# Side-chain changes in a minibinder for a WG repeat-containing protein

The target was a WG repeat-containing protein from a Rikenellaceae bacterium, possibly a single domain of it: MKRSIFIIAAVAVMTSCTTGLYPSNIASYGSVNPLTTSIGENLTVTEDPATGLYGYLNNLGLWAIAPQFTYAQSFSDGLAIVKIGNRYGAIDVAAKVVIKPVFESSLDVASARRSIVKGRLPGIELWVTEDPATELYGYLNHYGDWAIAPIYPDAKSFDNDGYAVVKSPEGGWGVINRAAEWVIAPNFESSLDASSALRRLTR

The starting design was a 77-residue minibinder: MKMPPAEQARDAAQRRSLELVAESAKREIRRLERELETAGGERGAQIREEIDRLSEQLEQVEDALDVLRRREREDAA

Computed backbone of the complex, before any changes:
């Protein structure tokens, strides 16, 4: 049983207007059947004018996924980007959450969707994200799970070589790799100084 | 299986052009998402439609970039 407690709680809050604790009606459509796949491809993102929330109509004009999202996009590659509260995630045609709604922008979710569709391993691409509970930064994988726990007071995106400039919990800026191991010790007073040191090492 | 130099140069120029298109689309999507936080009604619907259009364009551009970047890595090997 794959679920996140915070995702389930978020879905429960978002279902106040249409359905039960979470959107499960697409699962009852028999989601992996080849005959029902074309129905999923024809799902139309639609705003319910009574609530201002988005759902998806099937080709009969019936709600296949009840209105429950504050923003939603059309399906692409079998995933649709949706907004729950202030955060973005993605669902499949059965309305199952595939990318947890923890990303700050639809762009990050689109990038995560590409990583999944291409079959990349989780943790190859990482998204710097602030944990709203602690205001500390960490790095999410393409499912929206913490690949690097949010322990940094400030942090930058990973570069193409797999290095990121971060501020240590103890103070000072340094550079980590994807395993969160220090490549440059966190002894610099600014992120710019740490970045300059990284460039000298990788030139 | 390396490409001739003229084809490598053409691919590199196309990659740079597509990278500019992708970055422009990303900037506009971020701007529109910020505007959407305070917009409603017809303006909000227009913004959502534009984000959808740009997102589709960006996916196509990123697919093309993936092909070109793979070719360049294969030629460098």
């Amino acid at each position: 049983m794959k679920r996140s407690i915070f995702i389930i709680a978020a879905v429960a809050v978002m279902t106040s207007c249409t359905t039960g604790l979470y959107p499960s009606n697409i699962a009852s459509y028999g989601s992996v059947n080849p005959l029902t796949t074309s129905i999923g491809e024809n799902l139309t993102v639609t705003e319910d004018p009574a609530t201002g929330l988005y759902g998806y109509l099937n080709n009969l004009g019936l709600w296949a996924i009840a209105p429950q999202f504050t923003y939603a996009q059309s399906f692409s590659d079998g995933l649709a980007i949706v907004k729950i509260g202030n955060r973005y995630g993605a669902i499949d045609v059965a309305a199952k959450v595939v990318i947890k709604p923890v990303f700050e922008s639809s762009l990050d979710v689109a990038s995560a969707r590409r990583s999944i569709v291409k079959g990349r391993l989780p943790g190859i691409e990482l998204w710097v994200t602030e944990d709203p509970a602690t205001e500390l930064y960490g790095y999410l994988n393409h499912y929206g799970d913490w690949a690097i726990a949010p322990i940094y007071p400030d942090a930058k995106s990973f570069d193409n070589d797999g290095y990121a400039v971060v501020k240590s919990p103890e103070g000072g800026w340094g550079v980590i790799n994807r395993a969160a191991e220090w490549v440059i010790a966190p002894n610099f007073e600014s992120s710019l100084d740490a970045s300059s040191a990284l460039r000298r090492l990788t030139r | 299986m390396k490409m001739p130099p003229a084809e490598q140069a053409r691919d590199a120029a196309q990659r740079r052009s597509l990278e500019l298109v992708a970055e422009s689309a990303k900037r506009e999507i971020r701007r529109l998402e910020r505007e959407l936080e305070t917009a409603g009604g017809e303006r909000g619907a227009q913004i959502r439609e534009e984000i959808d259009r740009l997102s589709e364009q960006l996916e196509q551009v990123e697919d093309a970039l993936d092909v070109l970047r793979r070719r360049e890595r294969e030629d460098a090997a």

Let's begin with the site. The binder's first helix lay against the target's Ser105, Ser106 and Leu107. Its second helix ran from the target's aromatic Tyr54 and Tyr71 to a basic patch formed by Arg113, Arg114 and Lys118. Every structure here was computed, and every verdict on binding came from a prediction rather than an experiment. Each variant was made from the best design so far and compared with it.

## D66L

The predicted effect of D66L, on the binder's second helix, was negative. Asp66 had formed a salt bridge with the target's Lys118, which leucine cannot do. Losing that pairing may have been the cost, but the variant could not be placed reliably on the target, so its contacts were unknown.

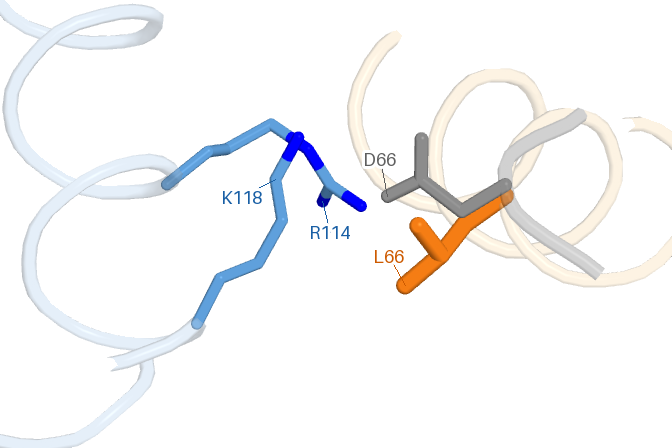
D66L beside the target's Arg114 and Lys118, with the old side chain in gray, the new one in orange and target residues in blue. The close-ups each come from a single predicted structure, whose polar contacts are dashed; the text goes by what most predictions agree on, which may be fewer bonds.

## E33S

On the first helix, E33S was disfavored by the calculation. Glu33 had hydrogen-bonded to the target's Ser105 and Ser106, including the backbone of Ser106. The short, neutral serine bonded to the target's Tyr71 instead. Elsewhere, the binder's Arg48 lost contact with Tyr71, while its Asp66 gained a salt bridge to the target's Arg120. The new bonds apparently could not replace the glutamate's network.

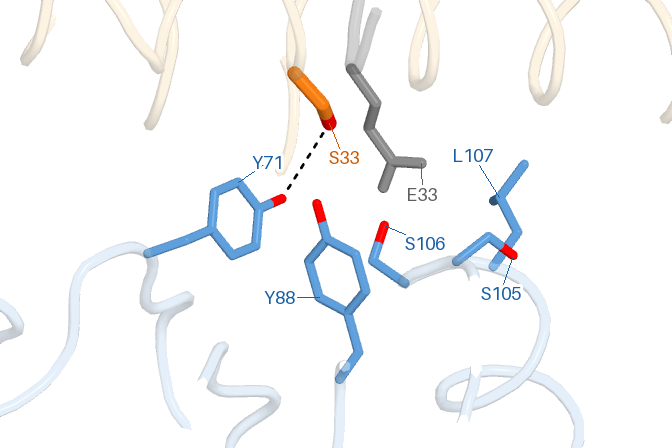
E33S with the target's Tyr71, Tyr88, Ser105, Ser106 and Leu107.

## E59A

E59A was predicted to be harmful. On the second helix, Glu59 had made salt bridges with the target's Arg113 and Arg114, although it also sat near the target's negative Asp77. The alanine variant gave no dependable model of the complex. We can infer that attraction to the arginines had mattered more than any repulsion from the aspartate.

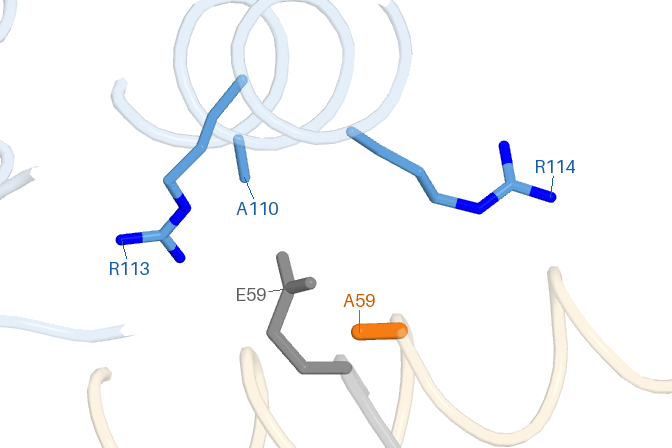
E59A with the target's Ala110, Arg113 and Arg114.

## E62Q

One turn farther along, E62Q left the modelled interaction essentially unchanged. Glu62 had rested against the target's Arg114 without a salt bridge. Glutamine kept that contact and added a backbone hydrogen bond with the arginine, suggesting that the negative charge had been dispensable.

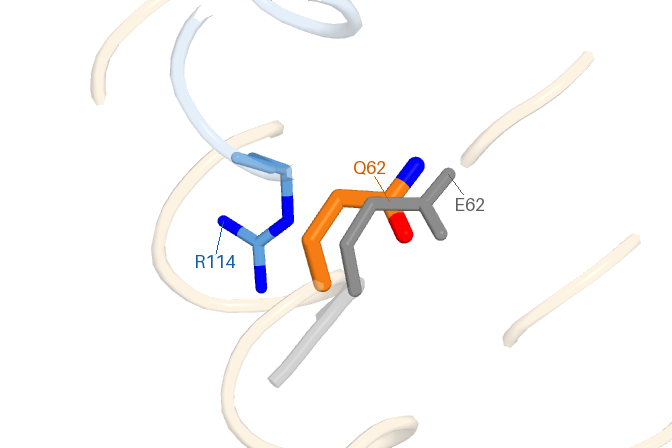
E62Q next to the target's Arg114.

## E62H

E62H was predicted to be harmless, with no gain either. Histidine lay against the target's Arg114, as glutamate had, and also hydrogen-bonded to it. Notice that an extra hydrogen bond again brought no predicted benefit, perhaps because water could satisfy these groups just as well.

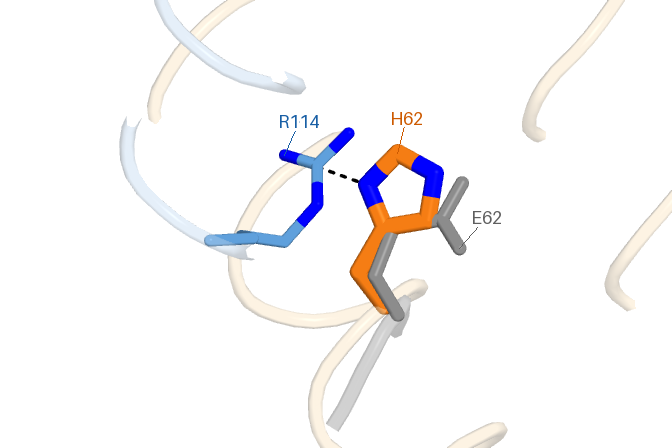
E62H next to the target's Arg114.

## Q60R

The calculation was indifferent to Q60R. Neither glutamine nor arginine at this second-helix position made lasting contact with the target, so the added charge had no evident partner.

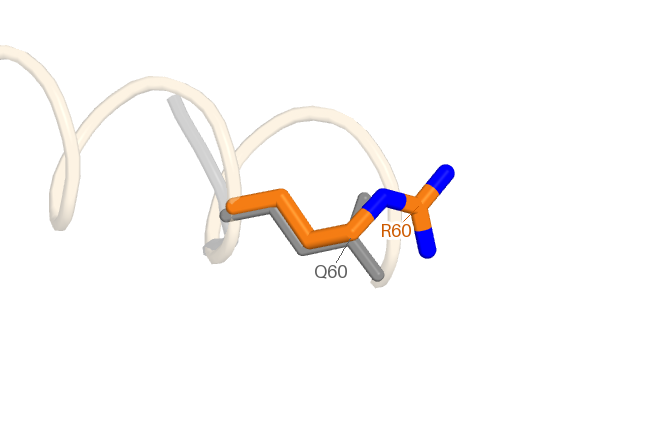
Q60R, with no target residue near enough to be drawn.

## E23G and E62M

With E23G and E62M together, the modelled interaction got stronger. Position 23, on the first helix, stayed clear of the target before and after. Met62 lay against the target's Arg114 and made a backbone hydrogen bond with it. Methionine's flexible, nonpolar chain may have suited the arginine's hydrocarbon stem, but neither change was tested alone, so neither could take the credit. This variant became the best design so far, and both changes were carried forward.

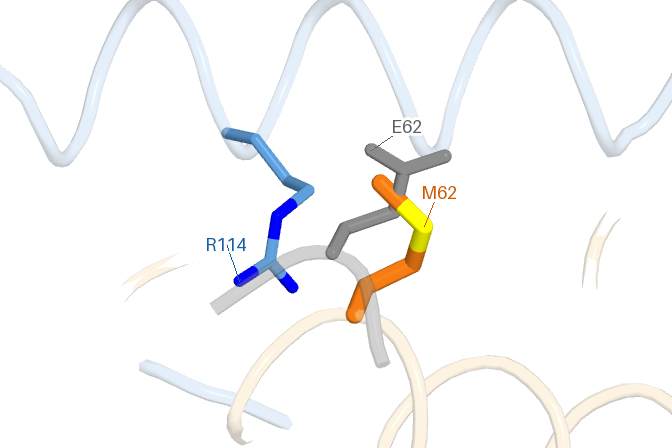
E62M, one of the paired changes, beside the target's Arg114.

## E33D

The modelled interaction got weaker with E33D. Aspartate kept the charge but was one carbon shorter. It still hydrogen-bonded to the target's Ser106, but lost the glutamate's bonds to Ser105 and the Ser106 backbone, along with its contact with the target's Tyr88. The binder shifted, and new salt bridges from its Glu37 and Asp63 to the target's Lys83 and Lys118 did not compensate. Taken with E33S, this suggested that reach mattered here.

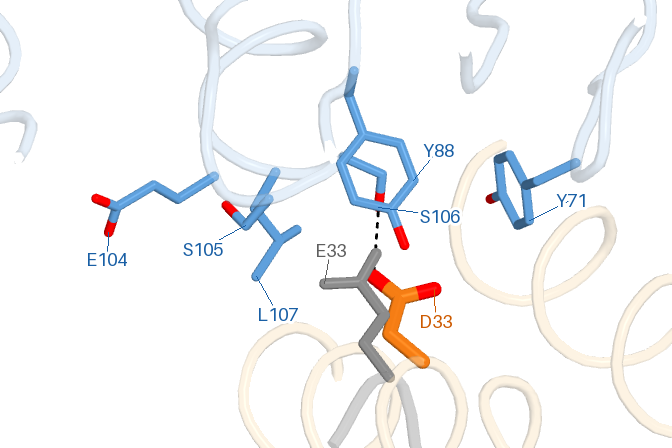
E33D among the target's Tyr71, Tyr88, Glu104, Ser105, Ser106 and Leu107.

## E49Y and L58A

The pair E49Y and L58A, both on the second helix, was strongly disfavored by the calculation. Glu49 had made no consistent contact with the target, and Leu58 had only grazed the target's Leu107. The variant had no trustworthy bound arrangement, and this result alone could not say which change was responsible.

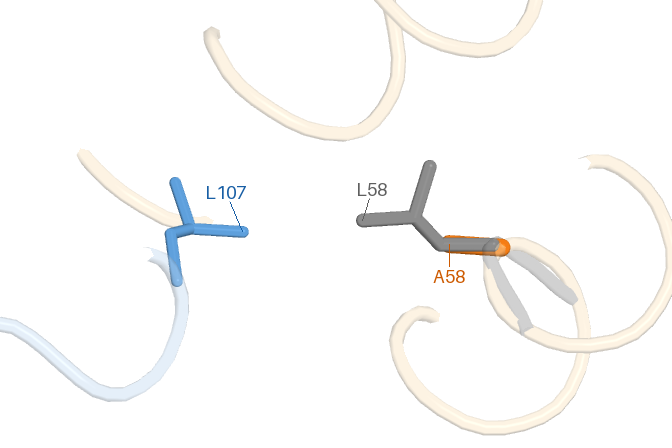
L58A near the target's Leu107, with the variant overlaid on the earlier design's pose.

## E49R

E49R had little predicted effect. Like glutamate, arginine formed no persistent contact with the target, which may be why even a charge reversal was tolerated.

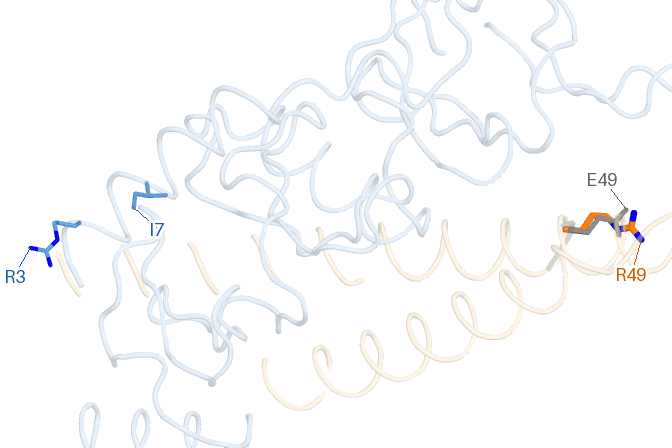
E49R with the target's Arg3 and Ile7.

## D66Y

D66Y was predicted to be harmless, though no improvement. In the best design so far, Asp66 paired with the target's Arg114 and Lys118. Tyrosine gave up those salt bridges and leaned against the target's Arg120. As the binder moved, its Asp63 switched from Arg114 to Lys118, and its Met62 lost the backbone bond with Arg114. So a negative charge at 66 was not essential. The new contacts may have offered compensation that leucine could not, although D66L had been tested in an earlier design.

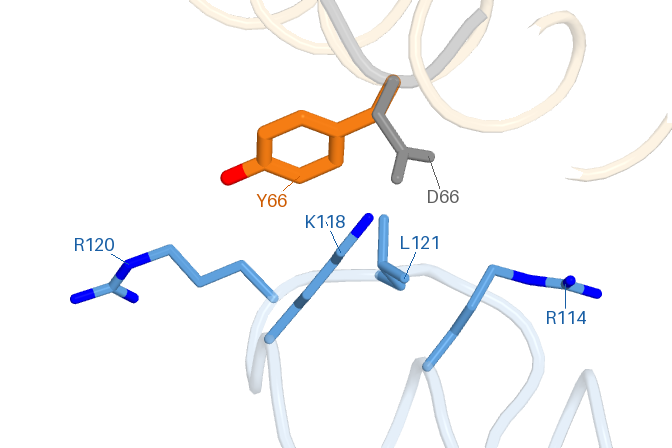
D66Y with the target's Arg114, Lys118, Arg120 and Leu121.

## L58A

On its own, L58A had a large negative predicted effect, enough to account for the earlier pair's result. Yet alanine made closer contact with the target's Leu107 than leucine had. The binder repositioned: its Arg30 left Leu107 for the target's Ser105, and its Lys26 and Glu37 gained salt bridges to the target's Asp108 and Lys83. Leucine may have helped set how the helices sat on the target, a role its slight direct contact would not reveal.

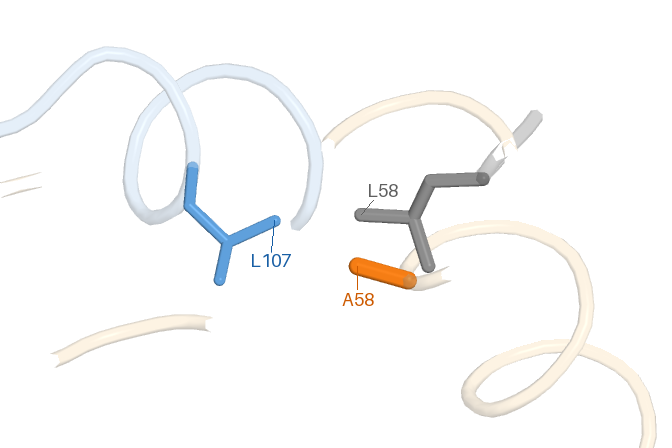
L58A beside the target's Leu107.

## L58R

L58R was also predicted to be very harmful. The long, charged arginine pressed against the target's Leu107, which leucine had only brushed. A smaller and a larger side chain had now both fared badly, and the contacts did not explain the size of the loss.

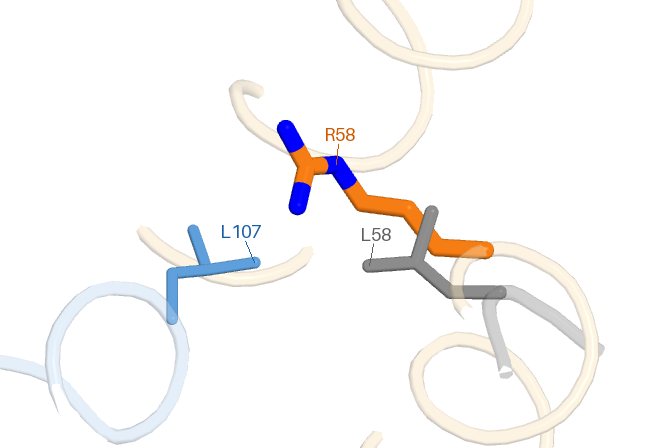
L58R beside the target's Leu107.

## R48K

The calculation favored R48K. On the second helix, Arg48 had lain against the target's Tyr54 and Tyr71. Lysine kept both contacts and added a hydrogen bond to Tyr54, while the binder's Met62 lost its backbone bond with the target's Arg114. The slimmer lysine may have fitted better against the rings while remaining positive. This variant became the best design so far.

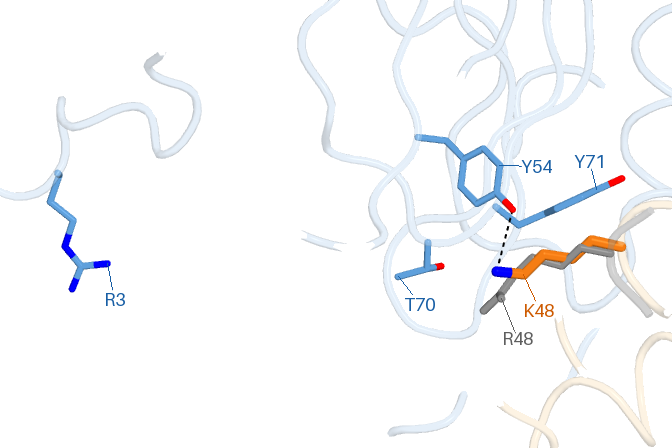
R48K with the target's Arg3, Tyr54, Thr70 and Tyr71.

## M62Q

M62Q made no clear difference to the modelled interaction. Glutamine rested on the target's Arg114, as methionine had. Elsewhere, the binder's Lys48 bonded to the backbone of the target's Ala72, and its Ile51 met the target's Tyr71. The result was another reason not to credit methionine alone for the earlier gain, and Met62 stayed.

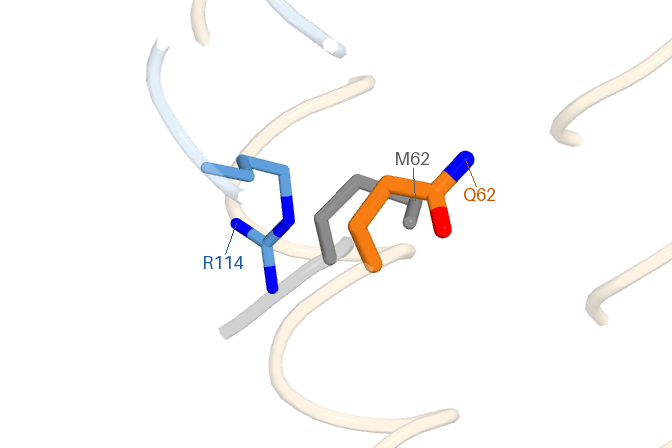
M62Q next to the target's Arg114.

## K26H and L58D

Together, K26H and L58D were neutral in the calculation. On the first helix, His26 kept lysine's contact with the target's Leu107, while Asp58 lightly touched the target's Leu107 and Arg114. The binder's Arg30 gained a salt bridge to the target's Asp108 and its Lys48 bonded to the target's Ala72 backbone, but its Asp63 and Asp66 lost their bridges to Arg114.

So position 58 did not strictly require a hydrophobic residue. Aspartate branches like leucine and may have suited the nearby positive charge, or His26 may have offset a loss. Neither change was isolated, and neither was kept.

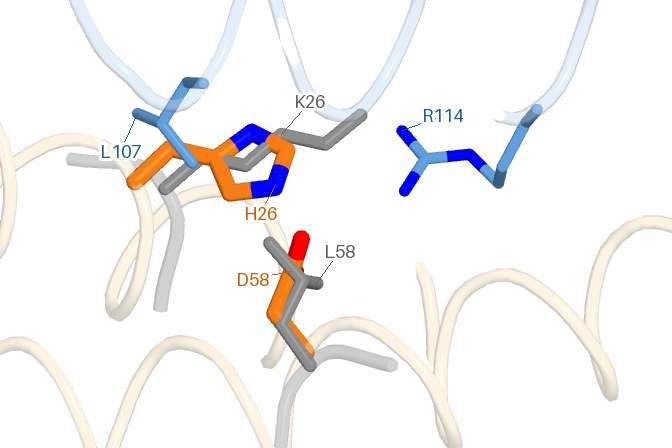
K26H and L58D with the target's Leu107 and Arg114.

## A45R

A45R was predicted to be helpful. Ala45, on the second helix, had been out of steady reach of the target, whereas arginine formed a salt bridge with the target's Glu47. The binder's Lys48 also bonded to the target's Ala72 backbone, and its Ile51 met the target's Tyr71. Those contacts had appeared with M62Q without benefit, making the new charge pair the likelier explanation. The change was kept.

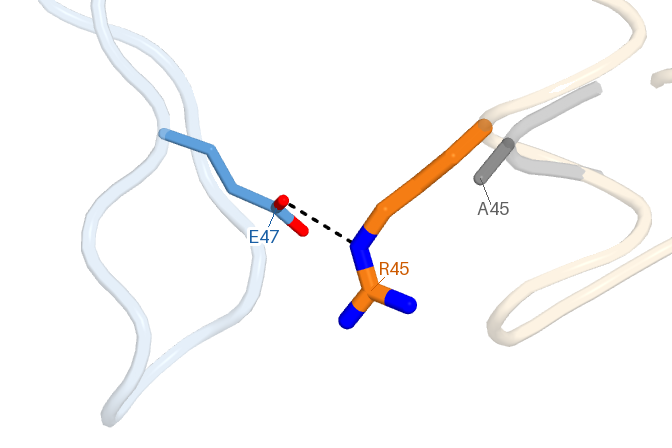
A45R with the target's Glu47.

## The final design

The best design overall carried E23G, A45R, R48K and E62M: MKMPPAEQARDAAQRRSLELVAGSAKREIRRLERELETAGGERGRQIKEEIDRLSEQLEQVMDALDVLRRREREDAA

Its interface was modelled with confidence, and its predicted interaction was far stronger than that of the starting design.

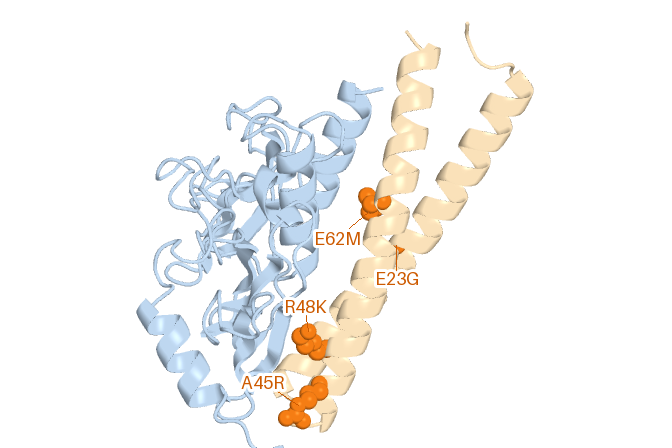
The whole final complex, with the target in pale blue, the binder in pale orange and side chains that differ from the start as orange spheres.

So what did this target want? On the binder's first helix, the predictions favored a full-length glutamate at 33 for the target's Ser105 and Ser106, with the hydrocarbon portions of Lys26, Ile29 and Arg30 covering the target's Leu107.

On the second helix, they favored matching charge to each end of the site. At one end, Arg45 reached the target's Glu47, and Lys48 lay against the target's Tyr54 and Tyr71, with the binder's Ile51 and Asp52 also meeting Tyr71. In the middle, the binder's Ser55 bonded to the target's Gln73. At the other end, the binder's Glu59, supported by Asp63 and Asp66, paired with the basic patch. Position 62 accepted several medium-to-long side chains against the target's Arg114, and positions 49 and 60 tolerated arginine.

The predictions argued against shortening Glu33, stripping Glu59 to alanine, or putting leucine at 66. They argued most strongly against alanine or arginine at 58, where leucine remained the safest choice despite its slight contact with the target.